Side-chain recognition between a minibinder and SdaR

The surface covered by the binder lay on the sugar diacid utilization regulator SdaR of Enterobacterales. It was formed by helices and their adjoining loops, and it mixed exposed hydrophobic side chains with polar and charged groups. The binder was a helical miniprotein of 89 residues.

Target sequence, possibly a single domain of SdaR: MIEVGSKVQPQRQIYYFREMAMLCLFRVLEDSYMVNFFINNVRQLLEHDSGEVLLDTLSSFIANNAEPGKTSLLLGIHRNTLTYRLQQIKKHIQLDPMVFTDLTQLAVSVHCYRRLNPRQSEWIDSLS

Starting binder sequence: NEEDELSEEDEKLVFAMLEKGDKRWREIIEENGGNPDKDEKYWDHPNFPDYVVEALKEGDREEYLRLLKKMEKETGNLYAKAMIELLEQ

This is the structural model for those sequences.
């Protein structure tokens, strides 16, 4: 799959190489006790009633290159609401999404959590 | 208390208020013939000053409402209009 698309479209090849490198890093992390440190950041966020909205907001912010304008547009919320949510994330986890090194840790945390706690597991609960 | 921070229940109310306000803000744009998803002028608005955001974070509803009314009067800010409508119902 990846190799066919990569060979024909150089821009897509660059995208796949970047994704592959991060997947390798996350695979190594998942085999270590350190993964629990990152997952716990997300669990700490989810302890709050608004935690799932905050997680979705954080995920979108990361996915949109930490650009507030793009993020608020894609979430369908005003920039003021986005600013409030990012500040609540900072309050709950003590990591500031507007600080690059903190956001790097949050990005790892979100990735590890979603891989090891997939929401799609509800389709497994459709046990006949 | 000494931190002037919202309780978990009050934070939940603020989240709900902001969601309703954002929805109303988009409706006002559409009623005026705009498209909130395509017209970048609605997304290129500067954030509110920090002291407005702090009033919301501290749960000072009266001060937040006062600041919103000031901003709407001075600039015609449609987001402020939407939030005022919500807070005054």
């Amino acid at each position: 799959m990846i190799e066919v698309g990569s060979k024909v479209q150089p821009q897509r090849q660059i995208y796949y190489f970047r994704e592959m490198a991060m997947l390798c890093l996350f695979r190594v992390l998942e085999d270590s006790y350190m993964v629990n440190f990152f997952i716990n950041n997300v669990r700490q966020l989810l302890e709050h009633d608004s935690g799932e909205v905050l997680l979705d907001t954080l995920s979108s912010f990361i996915a949109n290159n930490a650009e507030p304008g793009k993020t608020s547009l894609l979430l369908g919320i005003h920039r003021n609401t986005l600013t409030y949510r990012l500040q609540q994330i900072k309050k709950h986890i003590q990591l500031d999404p507007m600080v690059f090194t903190d956001l790097t840790q949050l990005a790892v945390s979100v990735h590890c959590y979603r891989r090891l706690n997939p929401r799609q597991s509800e389709w497994i609960d459709s046990l006949s | 208390n000494e931190e002037d921070e919202l309780s978990e229940e009050d934070e939940k109310l603020v989240f709900a208020m902001l969601e309703k306000g954002d929805k109303r803000w988009r409706e006002i744009i559409e009623e005026n013939g705009g498209n909130p998803d395509k017209d970048e002028k609605y997304w290129d608005h500067p954030n509110f000053p920090d002291y407005v955001v702090e009033a919301l974070k501290e749960g000072d509803r009266e001060e937040y409402l006062r600041l919103l009314k000031k901003m709407e009067k001075e600039t015609g800010n449609l987001y402020a209009k939407a939030m005022i409508e919500l807070l005054e119902q």

Nothing was tested at the bench, and all structures and changes in binding were computed predictions. In each round, a script introduced two mutations into the best design so far, called the parent, and the variant was ranked against it.

Round 1 combined Glu11→Gln and Phe15→His in the binder's first helix. Glu11 had formed a salt bridge with target Lys91, while Phe15 had rested against target Ser50, Val53, Leu54 and Arg85. The variant ranked lower, and no reliable bound structure emerged. Removing the charge or placing a smaller, more polar ring on a partly hydrophobic patch could each have been responsible.

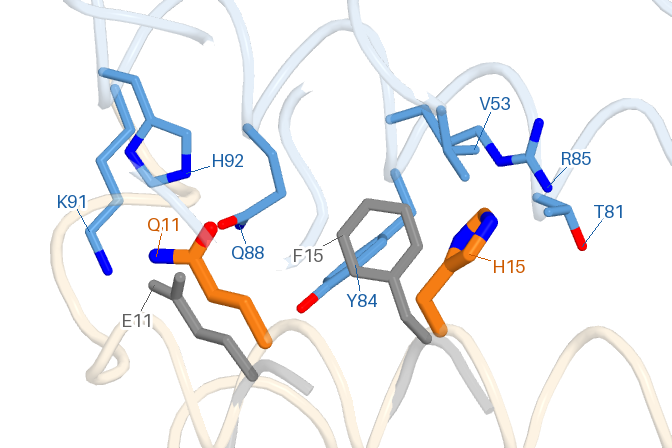
Phe15→His and Glu11→Gln laid onto the parent's pose near target Val53, Tyr84, Arg85 and Lys91, with old side chains in gray, new ones in orange and target residues in blue. Here and below, any dashes link polar atoms that lie close in one sampled model; some don't hold up in repeat predictions, and the text doesn't count them.

In round 2, Phe15→Glu replaced the same ring, and Phe48→His altered a binder loop residue that lay against target Asn80 and hydrogen-bonded to it through the backbone. The pair was predicted to be damaging. The binder could not be placed with confidence, plausibly because a carboxylate is costly to strip of water beside target Val53 and Leu54.

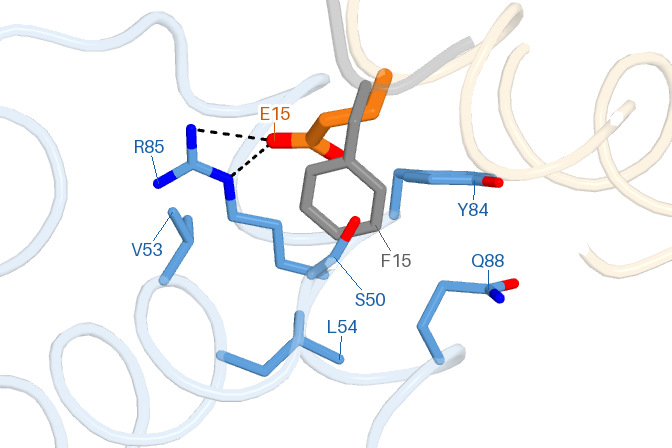
Phe15→Glu among target Ser50, Val53, Leu54 and Arg85.

Round 3 introduced Lys12→Ile and Asp44→Asn. Binder Lys12 had lain along target Asp49 in a salt bridge, whereas binder Asp44 had no persistent partner on the target. The modelled interaction got weaker, and its geometry became uncertain. Loss of the ion pair was the simplest explanation, although an effect on the binder's loop could not be excluded.

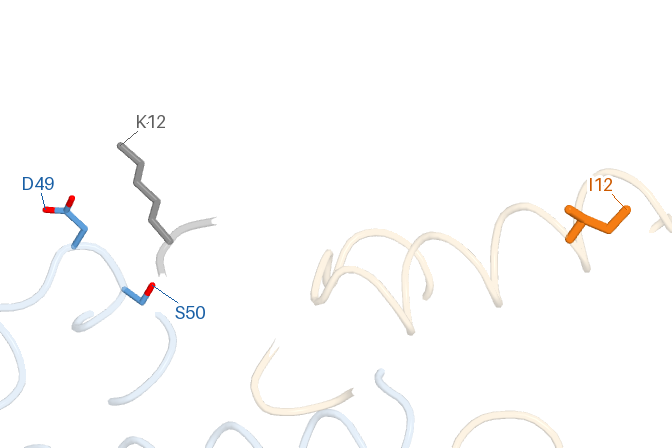
Lys12→Ile laid onto the parent's pose beside target Asp49 and Ser50.

Round 4 paired His45→Arg, at a loop position that grazed target Arg79, with Tyr79→Ile in the binder's fourth helix. That tyrosine had contacted target His78 and Asn80 and hydrogen-bonded to target Thr81. The result was computed to be unfavorable, with no dependable pose. Isoleucine has neither the reach nor the flat face of tyrosine, and the arginine may have met repulsion from its like-charged neighbor.

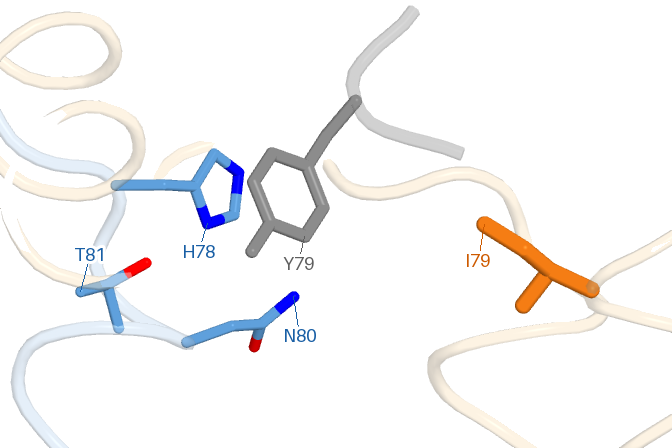
Tyr79→Ile overlaid on the parent's pose near target His78, Asn80 and Thr81.

Both mutations of round 5, His45→Gln and Asn47→Tyr, fell in one binder loop. The histidine had only brushed target Arg79, but the asparagine had hydrogen-bonded to target Thr83. Predicted affinity decreased. The new contacts could not be defined, though a bulky ring may have been a poor substitute for a short hydrogen-bonding group.

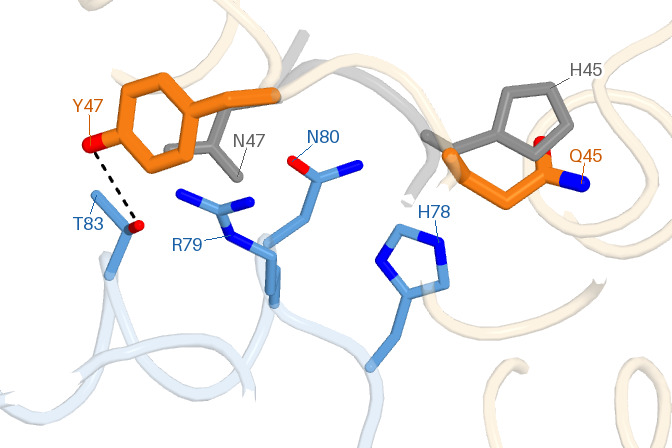
Asn47→Tyr and His45→Gln beside target His78, Arg79, Asn80 and Thr83.

Round 6 tested Asp22→Ser and Asp37→Ile. Binder Asp22 had sat against target Ile77 and Thr81, hydrogen-bonding to that threonine and to the backbone of target His78. Binder Asp37 had scarcely reached target Leu73. The variant ranked below the parent and lacked a well-defined binding mode. Serine was probably too short to keep both hydrogen bonds.

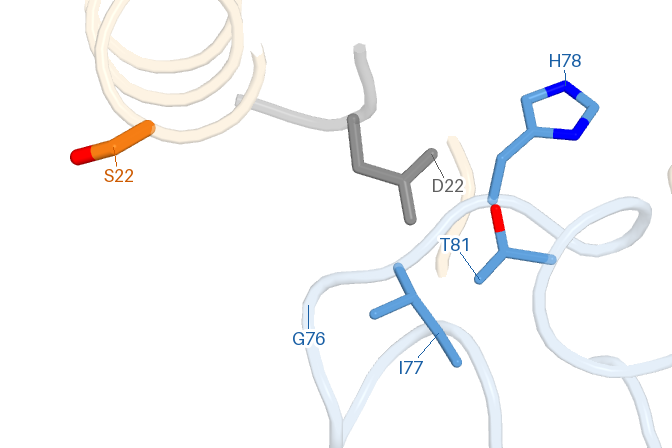
Asp22→Ser laid onto the parent's pose near target Ile77, His78 and Thr81.

In round 7, Asp37→Leu changed the same marginal neighbor of target Leu73, and Lys57→Arg replaced a residue of the binder's second helix that leaned on target Tyr84. Together they were predicted to be damaging, and no trustworthy complex was obtained. The earlier contacts did not explain this, since one was faint and the other residue kept its charge.

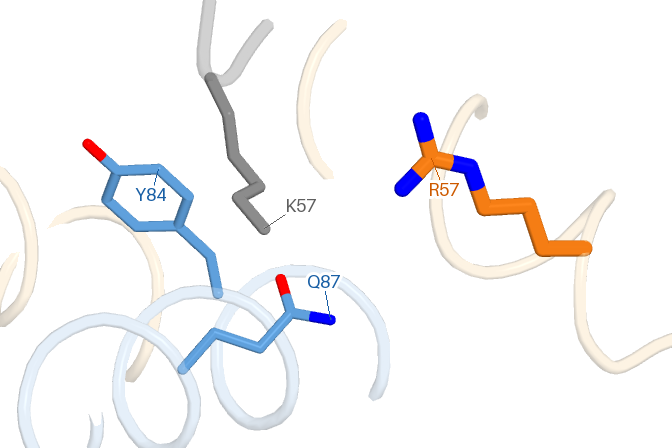
Lys57→Arg overlaid on the parent's pose beside target Tyr84 and Gln87.

Round 8 brought Glu5→Trp, at a position in glancing contact with target Lys91, and Asp22→Asn, at the hydrogen-bonding partner of target His78 and Thr81. The modelled interaction weakened, leaving the binder's placement unresolved. Asparagine is nearly the size of aspartate, so this result and the one with serine suggested a need for the carboxylate itself, although neither mutation was made alone.

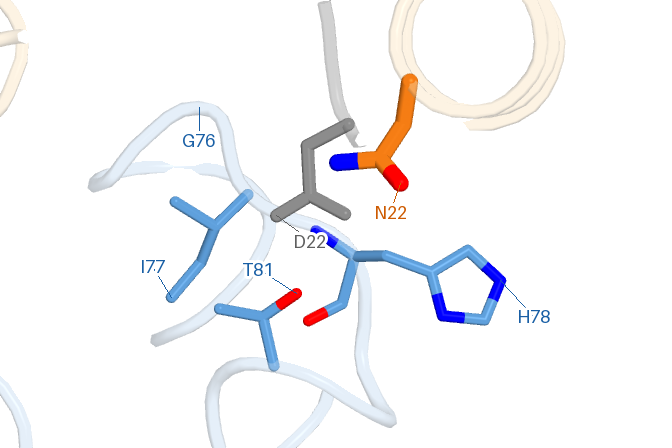
Asp22→Asn with target Gly76, Ile77, His78 and Thr81.

Round 9 joined Phe15→Glu, on the patch around target Val53 and Leu54, to Tyr79→Phe, at the binder residue hydrogen-bonded to target Thr81. The combination ranked lower and gave no reliable structure. The charge at binder position 15 could have been sufficient to cause this, so little could be inferred about the tyrosine hydroxyl.

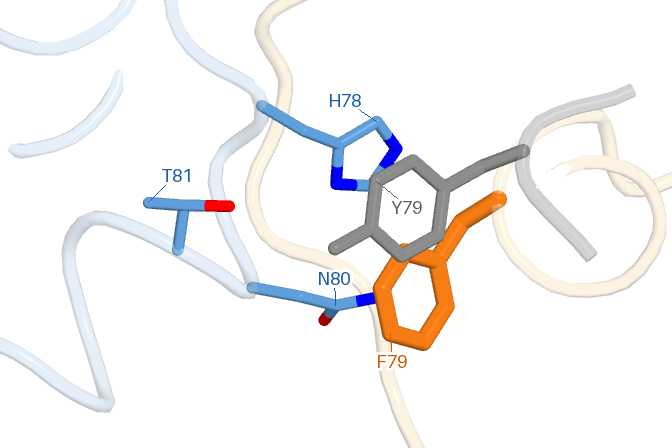
Tyr79→Phe laid onto the parent's pose near target His78, Asn80 and Thr81.

The mutations in round 10 were Trp25→Thr and Leu56→Phe. The tryptophan had lain against target His78, and the leucine against target Tyr84. Predicted affinity fell, and the bound arrangement was uncertain. Threonine probably could not cover the histidine as a broad indole ring had, while phenylalanine may have crowded the tyrosine.

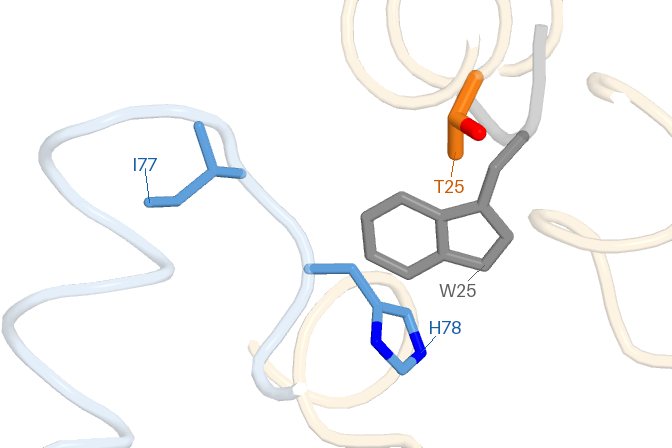
Trp25→Thr beside target Ile77 and His78.

Round 11 made His45→Ile and Phe48→Ile, replacing a light contact with target Arg79 and a closer one with target Asn80. The change was computed to be unfavorable. No firm pose was available to show why, but two β-branched residues might have distorted the binder loop whose backbone had bonded to that asparagine.

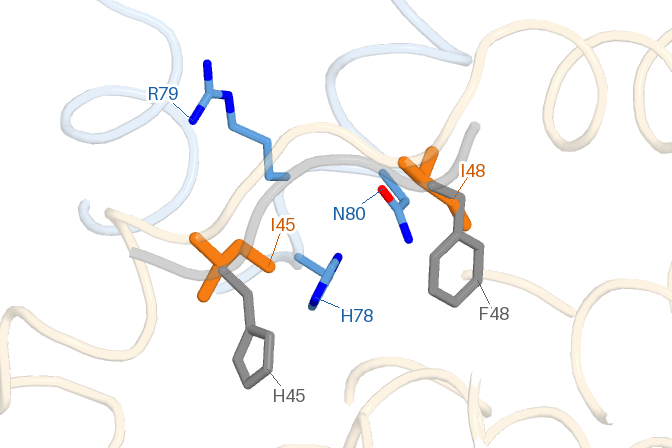
His45→Ile and Phe48→Ile near target His78, Arg79 and Asn80.

In round 12, Phe15→Glu removed the ring from target Ser50, Val53, Leu54 and Arg85, while Leu56→Val shortened a neighbor of target Tyr84. The variant ranked lower, with no convincing placement, and the starting design remained the parent. Glutamate at binder position 15 had now fared poorly with three different companions, which pointed to a mismatch with the hydrophobic patch.

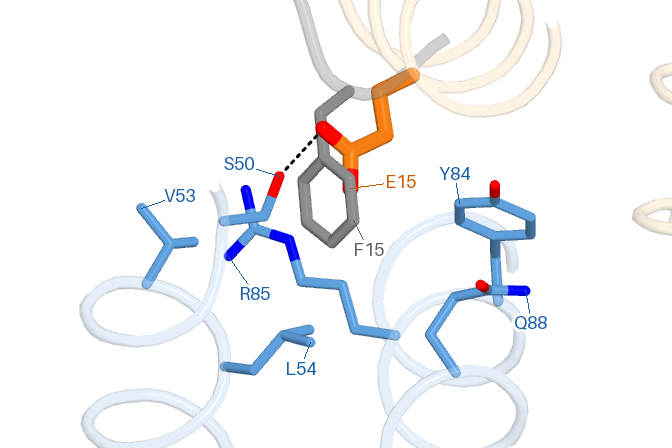
Phe15→Glu facing target Val53, Leu54, Tyr84 and Arg85.

Round 13 combined Asn47→Asp and Val53→Phe. Binder Asn47 had hydrogen-bonded to target Thr83, and binder Val53, in the second helix, had just reached target Gln87. The pair was predicted to be advantageous, and the variant became the parent. Asp47 kept the hydrogen bond and added a salt bridge to target Arg79, while Phe53 spread across target Asn80, Thr83 and Gln87. Charge pairing, broader packing or both apparently outweighed the loss of the hydrogen bond from binder Tyr79 to target Thr81.

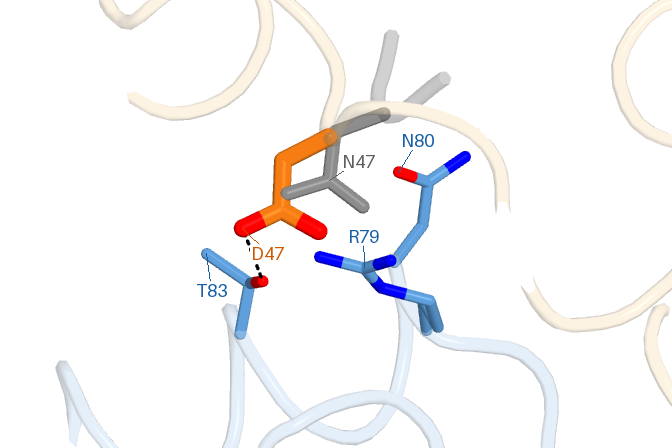
Asn47→Asp with target Arg79, Asn80 and Thr83.

Round 14 placed Val14→Trp and Leu18→Thr in the binder's first helix. Both old residues had touched target Tyr84, and the leucine also met target Thr81. Predicted affinity decreased sharply, and no credible pose remained. A much larger side chain next to a smaller, more polar one probably spoiled the fit around the tyrosine ring.

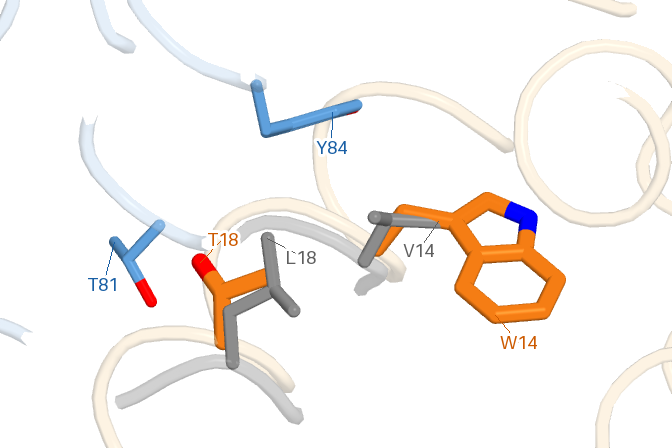
Leu18→Thr and Val14→Trp beside target Thr81 and Tyr84.

Round 15 tested Glu8→Ala and Phe53→Leu. Binder Glu8 had touched and hydrogen-bonded to target His48 and Asp49, the latter through its backbone, which brought two negative charges close together. Binder Phe53 had covered target Asn80, Thr83 and Gln87. The mutations were predicted to be tolerated, ranking about level with the parent, which was retained. Ala8 made no lasting contact and Leu53 kept only target Thr83, but binder Glu11 and Phe15 now engaged target His48. These contacts, with relief of the repulsion, may have offset the losses.

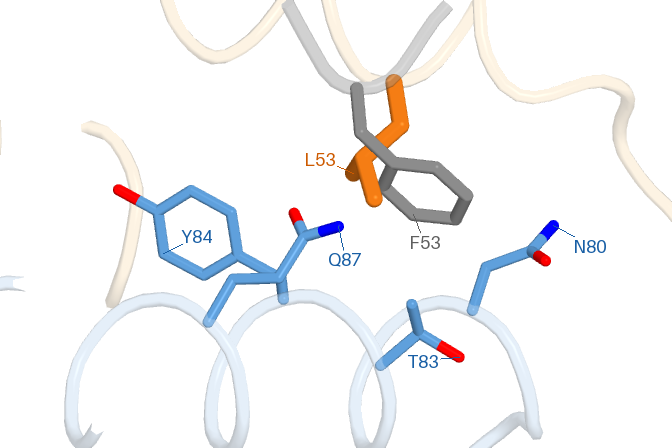
Phe53→Leu near target Asn80, Thr83, Tyr84 and Gln87.

In round 16, Phe53→Arg replaced the ring over target Asn80, Thr83 and Gln87, and Tyr79→Ile replaced the one against target His78 and Asn80. The modelled interaction got much weaker, and its structure could not be assigned. Losing two aromatic contacts around one asparagine was a likely cause, consistent with the earlier result for isoleucine at binder position 79.

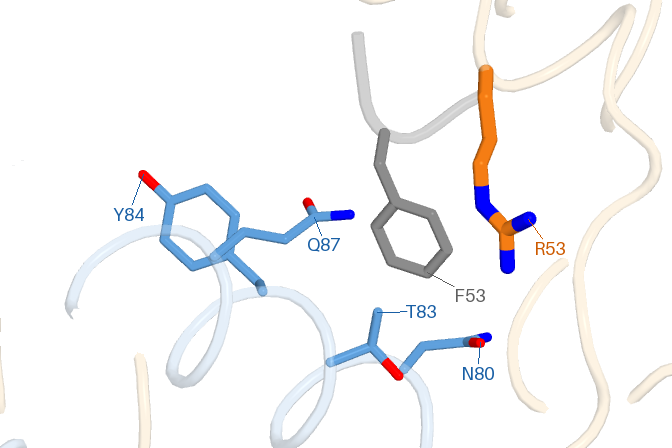
Phe53→Arg laid onto the parent's pose near target Asn80, Thr83 and Gln87.

Round 17 introduced Val14→Ile and Trp43→Tyr. In the parent, the valine touched target Tyr84, and the tryptophan, in a binder loop, touched only target Leu73. The variant ranked far higher and became the new parent. Ile14 stayed on the same tyrosine, whereas Tyr43 settled against target Gly69, Ser72 and Leu73 and made a backbone hydrogen bond to target Arg79. The smaller ring may have let the loop seat more closely, although the added bulk of isoleucine could also have contributed.

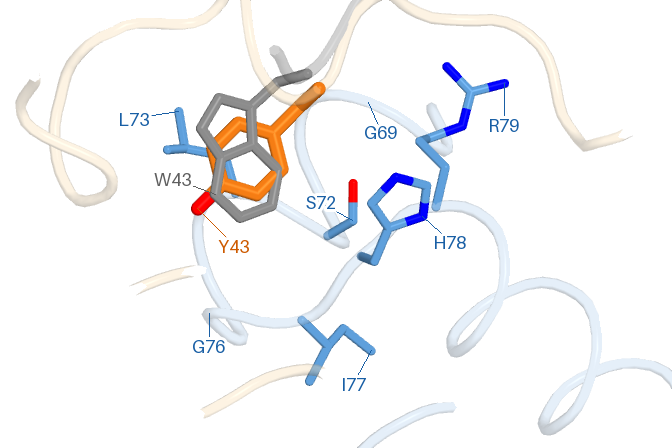
Trp43→Tyr among target Gly69, Ser72, Leu73 and Arg79.

Round 18 paired Trp25→Val with Phe53→Val. In this parent, the tryptophan contacted target His78 and the phenylalanine target Thr83. The outcome was computed to be strongly unfavorable, with no secure pose. As with threonine earlier, a small branched residue at binder position 25 probably left the histidine uncovered, though the loss of the second ring may have shared the blame.

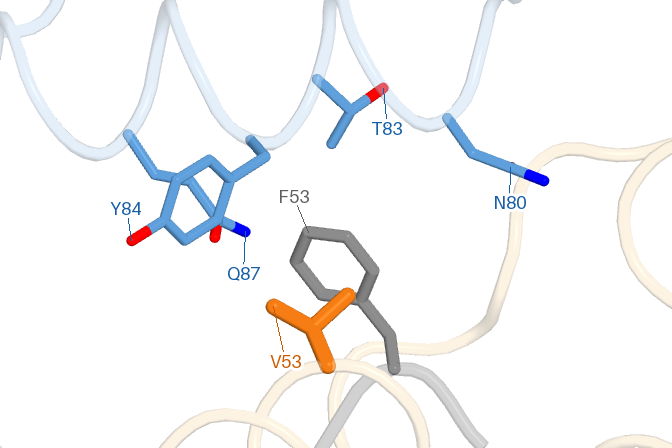
Phe53→Val beside target Asn80, Thr83, Tyr84 and Gln87.

Round 19 restored two starting residues through Tyr43→Trp and Phe53→Val. The tyrosine had engaged target Gly69, Ser72, Leu73 and Arg79, and the phenylalanine target Thr83. The variant ranked far lower, and the parent was kept. Trp43 retained only target Leu73, while binder Val53 still reached Thr83. New hydrogen bonds from binder Tyr64 and Tyr79 to target Asn80, and a contact between binder Phe48 and target His78, did not compensate. Because Ile14 was still present, the result strengthened the case for Tyr43 without isolating it.

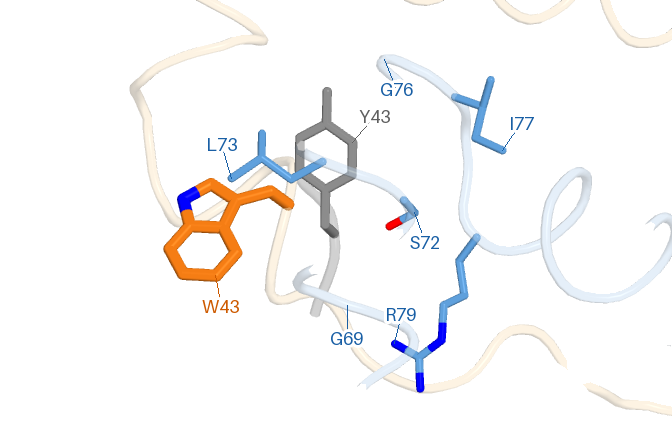
Tyr43→Trp with target Gly69, Ser72, Leu73 and Arg79.

The best design overall was that of round 17. It carried Val14→Ile, Trp43→Tyr, Asn47→Asp and Val53→Phe, ranked far above the start and had a confidently predicted interface.

Final binder sequence: NEEDELSEEDEKLIFAMLEKGDKRWREIIEENGGNPDKDEKYYDHPDFPDYVFEALKEGDREEYLRLLKKMEKETGNLYAKAMIELLEQ

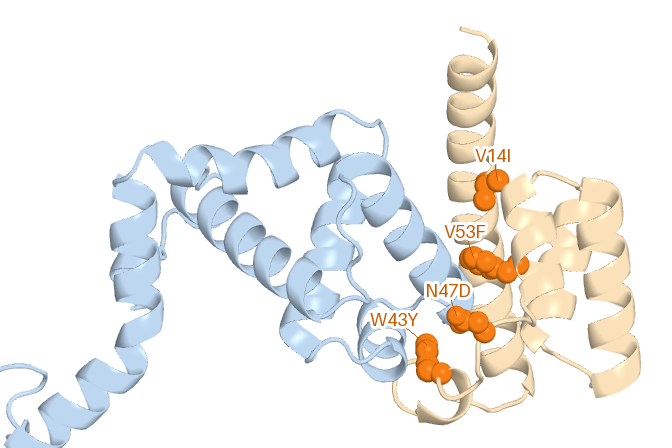
The whole final complex, with the target in pale blue, the binder in pale orange and the side chains that differ from the start as orange spheres.

On the target's helices, the predictions favored hydrophobic side chains from the binder's first helix. Phe15 covered the patch of target Ser50, Val53, Leu54, Tyr84 and Arg85, and the medium-sized aliphatic residues Ile14 and Leu18 met target Tyr84. Acidic residues flanked this core, with binder Glu11 and Glu19 paired to target Lys91 and Arg85. At binder position 53, over target Thr83, phenylalanine was carried forward and leucine appeared acceptable.

Along the target stretch from Gly69 to Thr83, the predictions favored aromatic rings supported by short hydrogen-bonding groups. Binder Tyr43 lay on target Gly69, Ser72 and Leu73, while binder Trp25, Phe48 and Tyr79 gathered around target His78 and Asn80. Binder Asp22 bonded to target His78 and Thr81, and binder Asp47 to target Thr83, although its salt bridge did not persist in the final model.

Because mutations came in pairs, each single-position preference remained an inference. Within that limit, the predictions argued against polar or charged residues at binder position 15, neutral replacements for Asp22, small branched residues in place of the rings at 25, 48 and 79, tryptophan at 43, and large changes in size or polarity among the side chains surrounding target Tyr84.